Side-chain requirements of a nanobody designed against bacterial thioredoxin

The target was a bacterial thioredoxin, a small protein that reduces disulfide bonds through a pair of cysteines. The site considered here comprised the segment around those cysteines, a neighbouring helix and the adjoining loops.

Target sequence: MSANVTDVTDATFDTQVLKSDVPVLVDFWAEWCGPCKALAPHVHAVADEHAGKLKVVKLDIQTNQRSAMGNRVSSIPTLIVFKGGREVARQTGAAGGLQAIRRLVSSHV

Starting nanobody sequence: QVQLVETGGGLVQPGGSLRLSCTASGFTSQNLFLTWYRQAPGKQRELVAVIMILDGSENYTDSVRGRFTISRDNTKNMVYLQMNSLKPEDTAVYYCNVGGYKSWGQGTQVTVSS

Here is the predicted structure of the unmutated complex.
């Protein structure tokens, strides 16, 4: 339900994620991934909680494999926080729900 | 480059089982996942099951969850789909593929009918 989560692609990853002026949380997902879909409401909640301070985007690995491979994503869901063009935190899997994502981003916003 | 050969289809009664096999060679660690798709007559090809190459995690479309199991044998470049509790709506040509690869094999026909 949040307008604060947008899509990125292999073509836009550099400009929208790596060159962002604010930290970026990237949600690596796919339509067939049940745990990814279960995690999505929590990702949106975190986006709303940090609006203006954290950019939250999602990347569909089915059609954007180069960004997934380039960031060494070996499973989904995978959440990665980028700051200053660099990965600063990562979570693989959906364990811990909303609170885990809050912890993942808290020291970087 | 990628070679895809599907086998193991056939005619089976409702409630029955089949095991599909796929020789999926020519892919590397640069490919993220292996898949089974199916296409019923007059319908678009749909995803059935996925296995991630590096950690082995599995995902399924809702209509087959709990009935189908995807697996692989790295030593033989084989991907399998174990299909249990088959229903008439599972009737389709089944295809295997690798993530992002746009060419398809011939597929293998599964027909579930009494």

Residues were numbered sequentially along each chain, without an antibody numbering scheme. All structures were computed, and every effect on binding was judged from the modelled interface rather than measured. Each mutant was compared with the best design so far, termed the reference. The first reference was the starting nanobody, for which no reliable binding mode was predicted.

The first mutant combined Val50 to Ala with Leu54 to Tyr in the binder's CDR2, and predicted binding was reduced. Neither it nor the starting design settled convincingly on the target, so contacts offered no explanation.

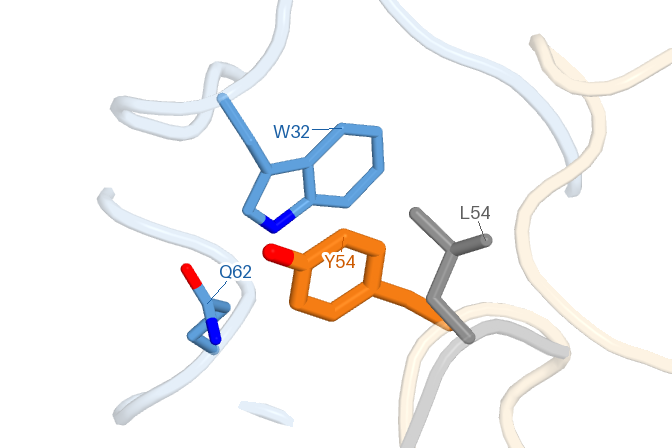
Leu54 to Tyr near target Trp32 and Gln62, with the old binder overlaid on the new pose; the old side chain is gray, the new one orange and target residues blue. Here and below, any dashes link polar atoms that lie close in one sampled model; the text counts only contacts that most of the models share.

Asn31 to Ile in CDR1, together with Asp55 to Glu in CDR2, improved predicted binding. A defined complex now emerged, in which Ile31 grazed target Met69 and Glu55 lay against target Ser75. A hydrophobic side chain near methionine and a longer reach toward the serine were both plausible contributors, but the pair could not be separated. This mutant became the reference.

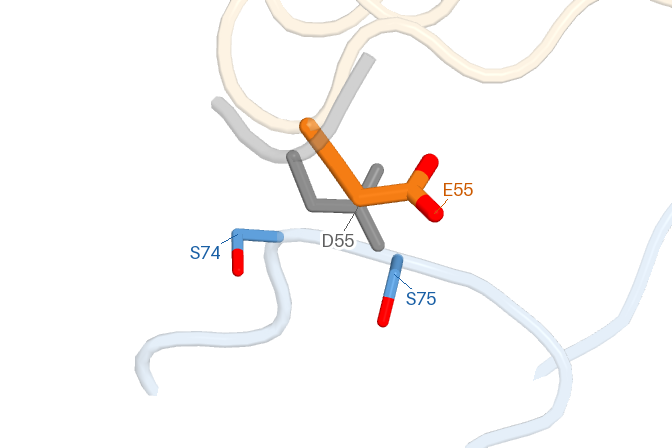
Asp55 to Glu, with target Ser74 and Ser75.

With Gln30 to Asn and Phe33 to Tyr in CDR1, and Gly100 to Asp in CDR3, predicted binding was greatly reduced. In the reference, Gln30 had rested on target Met69, Phe33 on target Trp32, Ile61 and Gln62, and Gly100 had brushed target Gln62 and Gln65. The mutant had no dependable pose. Burying a hydroxyl at position 33 or a charge at position 100 may have been costly.

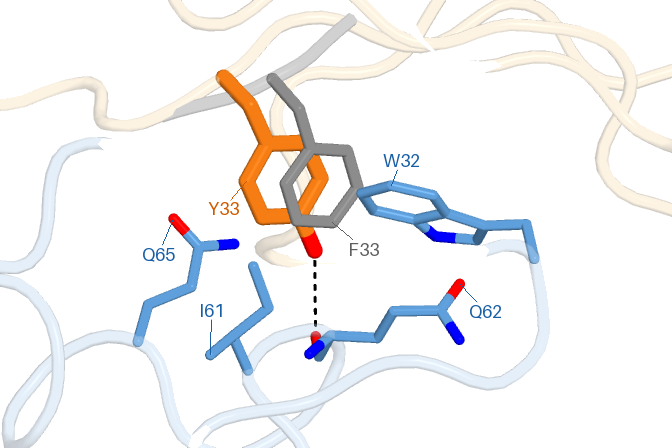
Phe33 to Tyr, with target Trp32, Ile61, Gln62 and Gln65.

Gln30 to Gly, Asn59 to Phe and Gly99 to Trp, one in each CDR, greatly improved predicted binding. Gly30 kept only a faint contact with target Met69. Whereas Asn59 had lain against target Trp32, Phe59 covered both Trp32 and Cys33, a surface chemically suited to an aromatic ring. Gly99 had made a backbone hydrogen bond to target Gln65; Trp99 instead bonded to the backbone of target Gln62 and leaned on both glutamines. The gain belonged to the three substitutions jointly, and all were carried into the new reference.

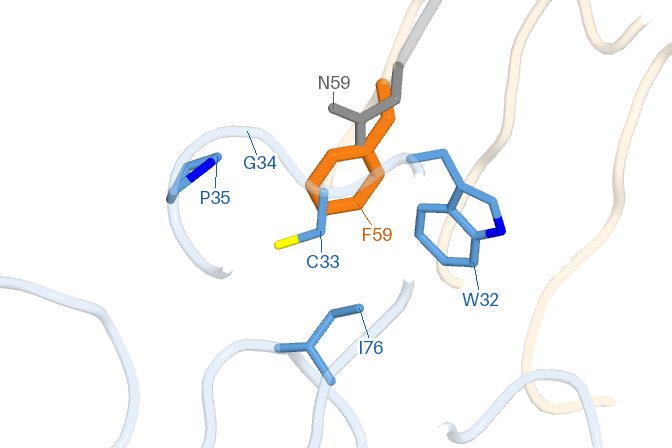
Asn59 to Phe, with target Trp32, Cys33, Gly34, Pro35 and Ile76.

Predicted binding was essentially unchanged by Leu54 to Gly with Glu55 to Asp. Position 54 went from resting on target Ser74 to scarcely reaching it, while Asp55 still met target Ser75. The leucine thus appeared dispensable, at least alongside Asp55, but the reference was retained.

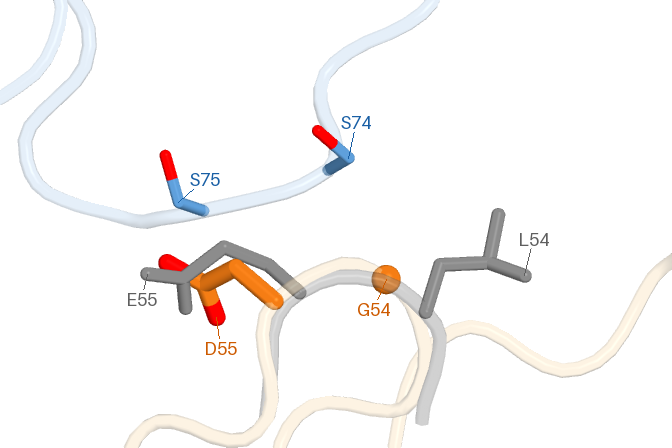
Glu55 to Asp and Leu54 to Gly, with target Ser74 and Ser75.

A mutant carrying Gly30 to Asp and Trp99 to Leu showed greatly reduced predicted binding. Asp30, like the glycine, only skimmed target Met69. Leu99 contacted target Ile61 and Gln62, but lacked the tryptophan's hydrogen bond and its contact with Gln65. Either the loss of polar pairing or the new charge beside a methionine could have been responsible.

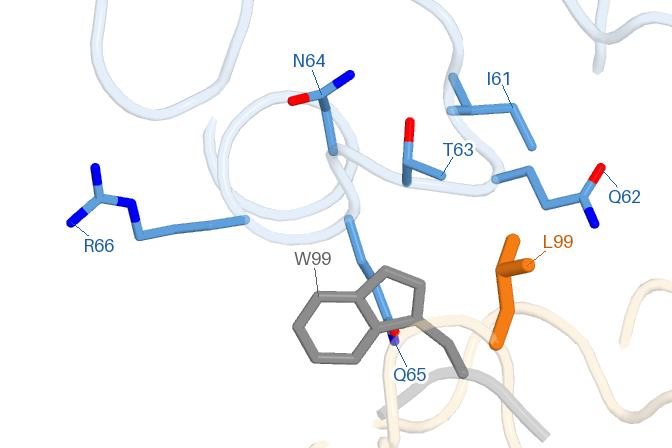
Trp99 to Leu, with target residues Ile61 to Arg66.

Val50 to Leu and Phe59 to Tyr, both in CDR2, sharply reduced predicted binding. Both original residues had lain against target Trp32, with Phe59 also reaching Cys33, and the mutant could not be placed reliably. Although conservative, each substitution added bulk around the same tryptophan, which suggested a tight fit there.

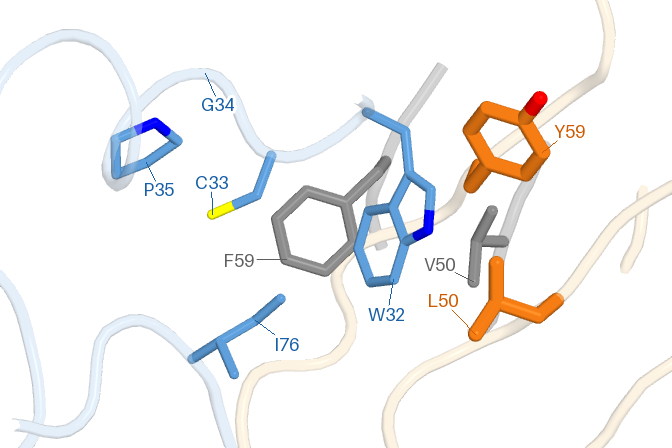
Phe59 to Tyr and Val50 to Leu, with target Trp32, Cys33, Gly34, Pro35 and Ile76.

When Leu32 to Val in CDR1 accompanied Leu54 to Lys and Phe59 to Asn, predicted binding was much reduced. Binder Leu32 had bridged target Ile61 and Met69, Leu54 had met target Ser74, and Phe59 had covered target Trp32 and Cys33. No clear binding mode survived. Making three hydrophobic residues shorter or more polar probably removed too much nonpolar contact.

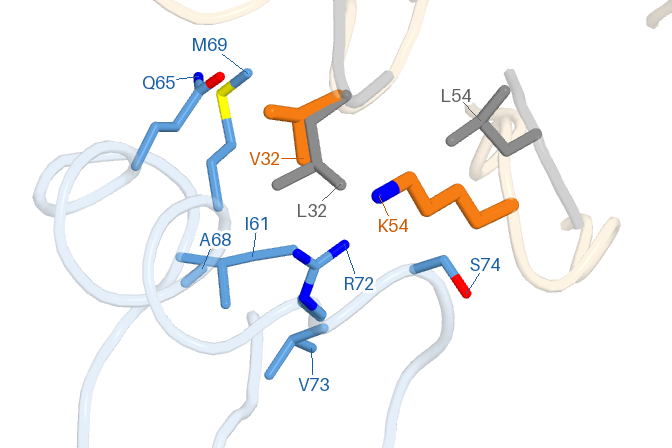
Leu32 to Val and Leu54 to Lys, overlaid on the earlier design's pose, with target residues including Ile61, Met69 and Ser74.

On its own, Glu55 to Asp reduced predicted binding. Both acids contacted target Ser75, but elsewhere binder Phe33 lost a contact it had by now acquired with target Gln65. The shorter side chain may have shifted the binder's seating. Since Asp55 had been tolerated beside Gly54, its cost seemed to depend on its neighbour.

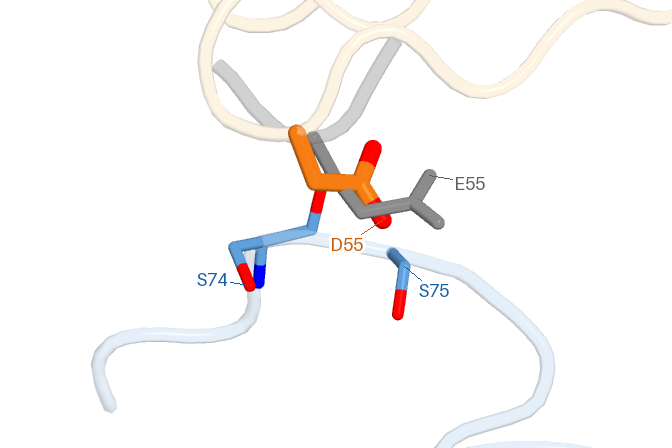
Glu55 to Asp, with target Ser74 and Ser75.

Leu34 to Met, in CDR1, left predicted binding about the same. Neither residue made a persistent contact with the target. Binder Leu54 lost touch with target Ser74, and the hydrogen bond from Trp99 to target Gln62 disappeared, hinting that neither interaction was essential. Leu34 was kept.

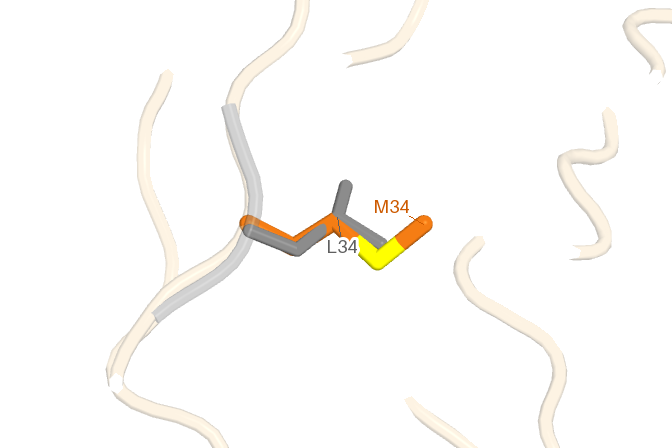
Leu34 to Met, with no target residue close enough to be drawn.

The single substitution Phe33 to His greatly reduced predicted binding. The phenylalanine had sat among target Trp32, Ile61, Gln62 and Gln65, and with histidine the pose became uncertain. A smaller, polar ring was presumably a poor partner for the tryptophan and isoleucine, so aromatic character alone appeared insufficient.

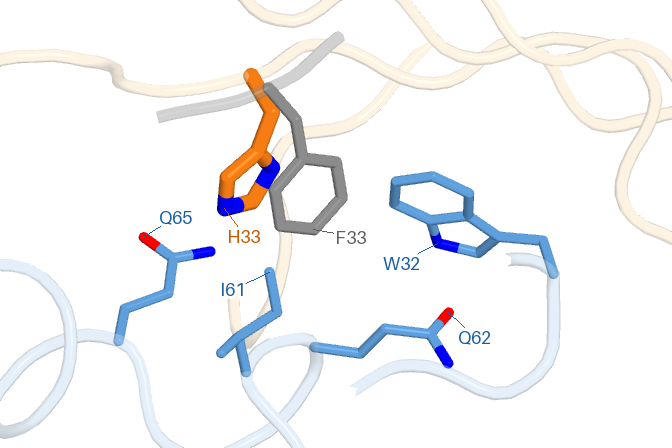
Phe33 to His, with target Trp32, Ile61, Gln62 and Gln65.

Pairing Met52 to Phe in CDR2 with Phe59 to Asn also produced a large reduction in predicted binding. Met52 had nestled against target Trp32 and Ile61, and Phe59 against Trp32 and Cys33; the mutant found no convincing position. A rigid ring might not have fitted where flexible methionine did, although the loss of Phe59 might have sufficed.

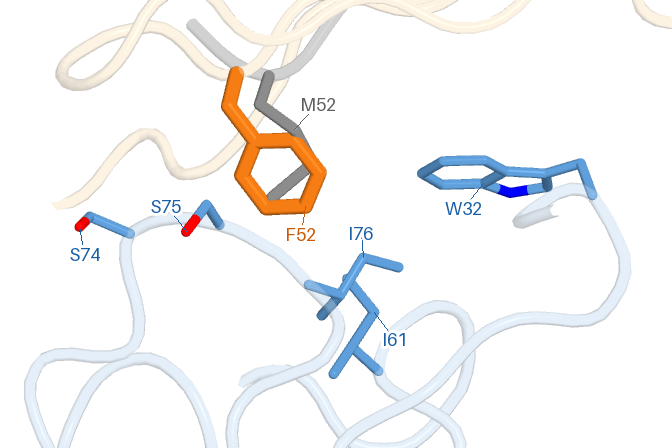
Met52 to Phe, with target Trp32, Ile61, Ser74, Ser75 and Ile76.

Val50 to Tyr, made alone, reduced predicted binding severely. The valine's contact with target Trp32 gave way to a poorly defined complex, consistent with a space too small for a ring.

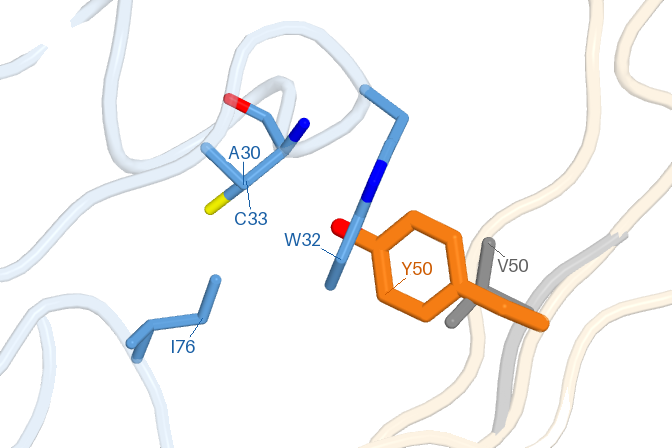
Val50 to Tyr, overlaid on the earlier design's pose, with target Ala30, Trp32, Cys33 and Ile76.

For the combination of Leu54 to Gly, Phe59 to Asn and Trp99 to Asn, predicted binding was greatly reduced. Gly54 hardly reached target Ser74. Asn59 exchanged the ring's packing on target Trp32 and Cys33 for a hydrogen bond to the Trp32 backbone, and Asn99 replaced the tryptophan's interactions with a backbone hydrogen bond to target Gln65. That glutamine gained contact with binder Tyr101 but lost it with Phe33. The new polar bonds apparently did not compensate for the hydrophobic surface removed.

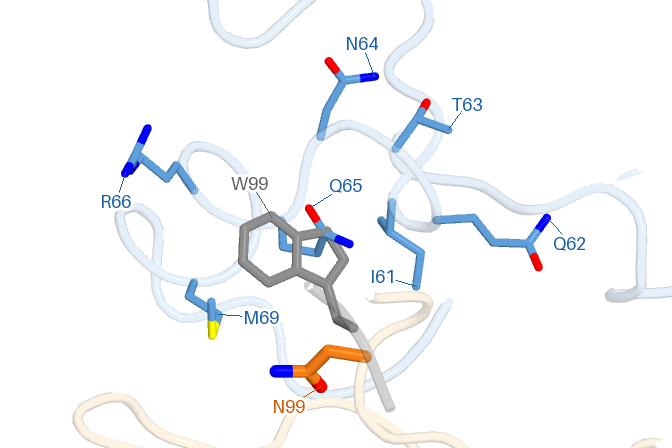
Trp99 to Asn, with target residues Ile61 to Arg66 and Met69.

Gly30 to Thr with Phe33 to Leu strongly reduced predicted binding. Gly30 had been marginal to target Met69, whereas Phe33 had been central, and the mutant lacked a trustworthy pose. Leucine may have preserved hydrophobicity without the flat shape needed, though an effect of Thr30 could not be excluded.

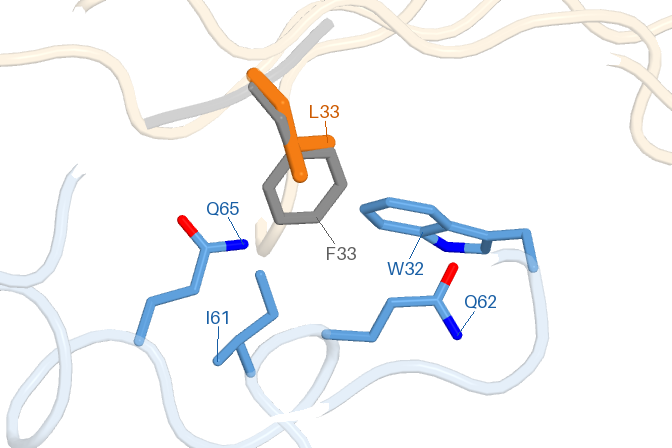
Phe33 to Leu, overlaid on the earlier design's pose, with target Trp32, Ile61, Gln62 and Gln65.

Introduced alone, Trp99 to Asn improved predicted binding. In place of the tryptophan's bond to target Gln62, Asn99 made a backbone hydrogen bond to target Gln65 and packed against it, while binder Phe33 lost contact with that residue. A smaller side chain may have let the CDR3 backbone approach the helix more comfortably. This mutant became the reference. The result also pointed to Asn59, more than the previously tolerated Gly54, as the likely liability in the earlier triple mutant containing Asn99.

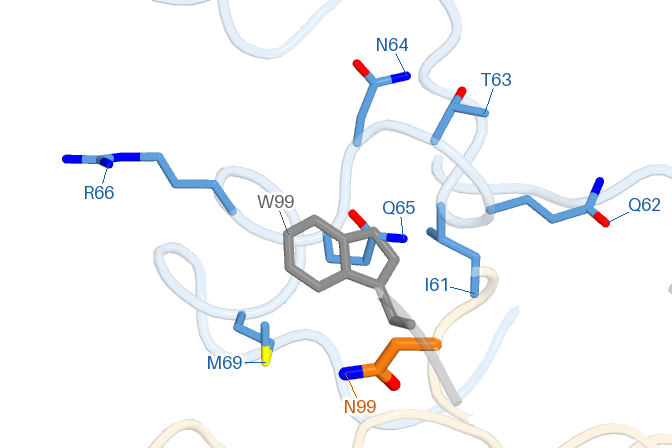
Trp99 to Asn, with target residues Ile61 to Arg66 and Met69.

Asn99 to Gly made no appreciable difference to predicted binding. The backbone hydrogen bond to target Gln65 persisted, and binder Phe33 regained contact with Gln65 as the asparagine's packing vanished. The backbone therefore seemed to matter more than the side chain, implying that the earlier large gain had owed more to Phe59 or Gly30 than to Trp99. Asn99 was retained.

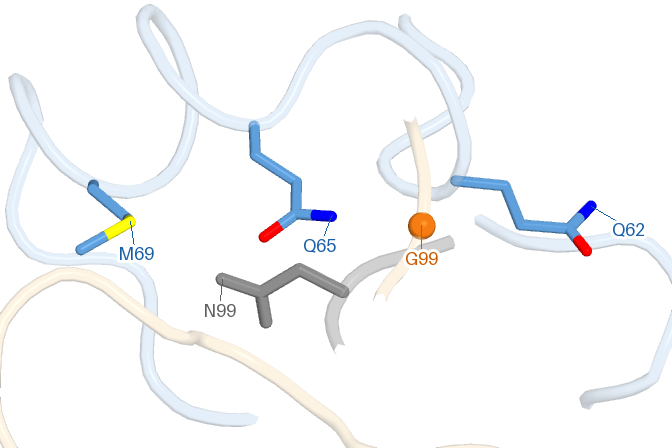
Asn99 to Gly, with target Gln62, Gln65 and Met69.

With Val50 to Trp, predicted binding was again heavily reduced. Where valine had fitted against target Trp32, the large indole left no well-defined pose, probably through the same crowding inferred for tyrosine.

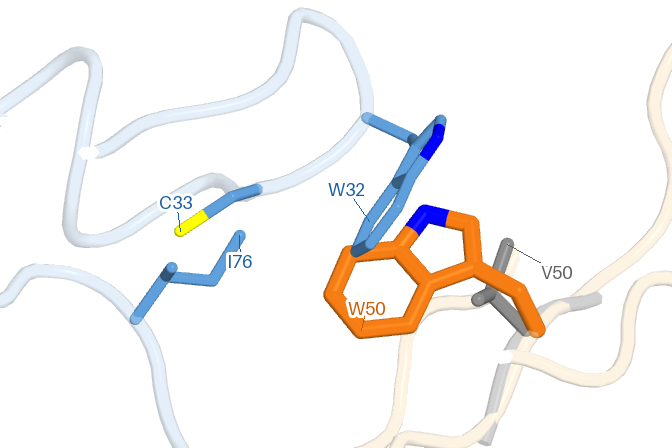
Val50 to Trp, overlaid on the earlier design's pose, with target Trp32, Cys33 and Ile76.

The best design thus carried Gly30, Ile31, Glu55, Phe59 and Asn99. Its predicted binding was greatly improved over the start, although its interface was modelled with only moderate confidence.

Final nanobody sequence: QVQLVETGGGLVQPGGSLRLSCTASGFTSGILFLTWYRQAPGKQRELVAVIMILEGSEFYTDSVRGRFTISRDNTKNMVYLQMNSLKPEDTAVYYCNVNGYKSWGQGTQVTVSS

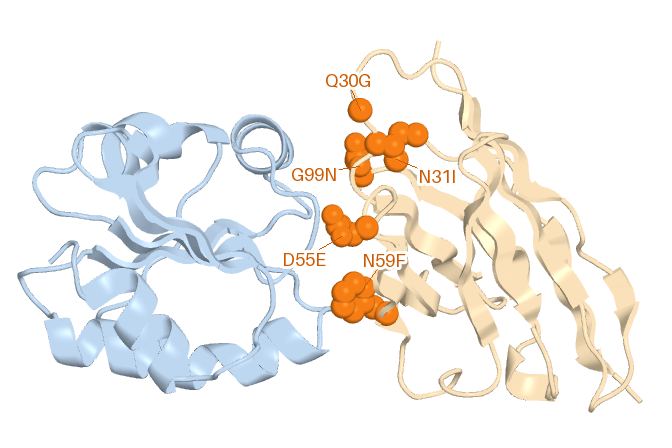
The whole final complex, with the target pale blue, the binder pale orange and side chains that differ from the start shown as orange spheres.

Overall, the predictions favored a closely fitted hydrophobic cluster around target Trp32, formed by binder Phe33, Val50, Met52, Phe59 and the unvaried framework residue Leu47. Phe33 and Met52 extended this cluster to target Ile61, and Leu32 linked Ile61 to Met69. The clearest preferences were for phenylalanine over histidine at position 33 and compact valine over large aromatics at position 50. Phenylalanine was also favored at position 59, although it was never changed alone. At the polar margins, the models preferred glutamate at position 55, against target Ser74 and Ser75, and asparagine or glycine at position 99, with the backbone bonded to target Gln65. Positions 34 and 54 appeared more forgiving. The changes to avoid, on these predictions, were added bulk at position 50, a large side chain at position 99, and polar replacements for the rings that met target Trp32.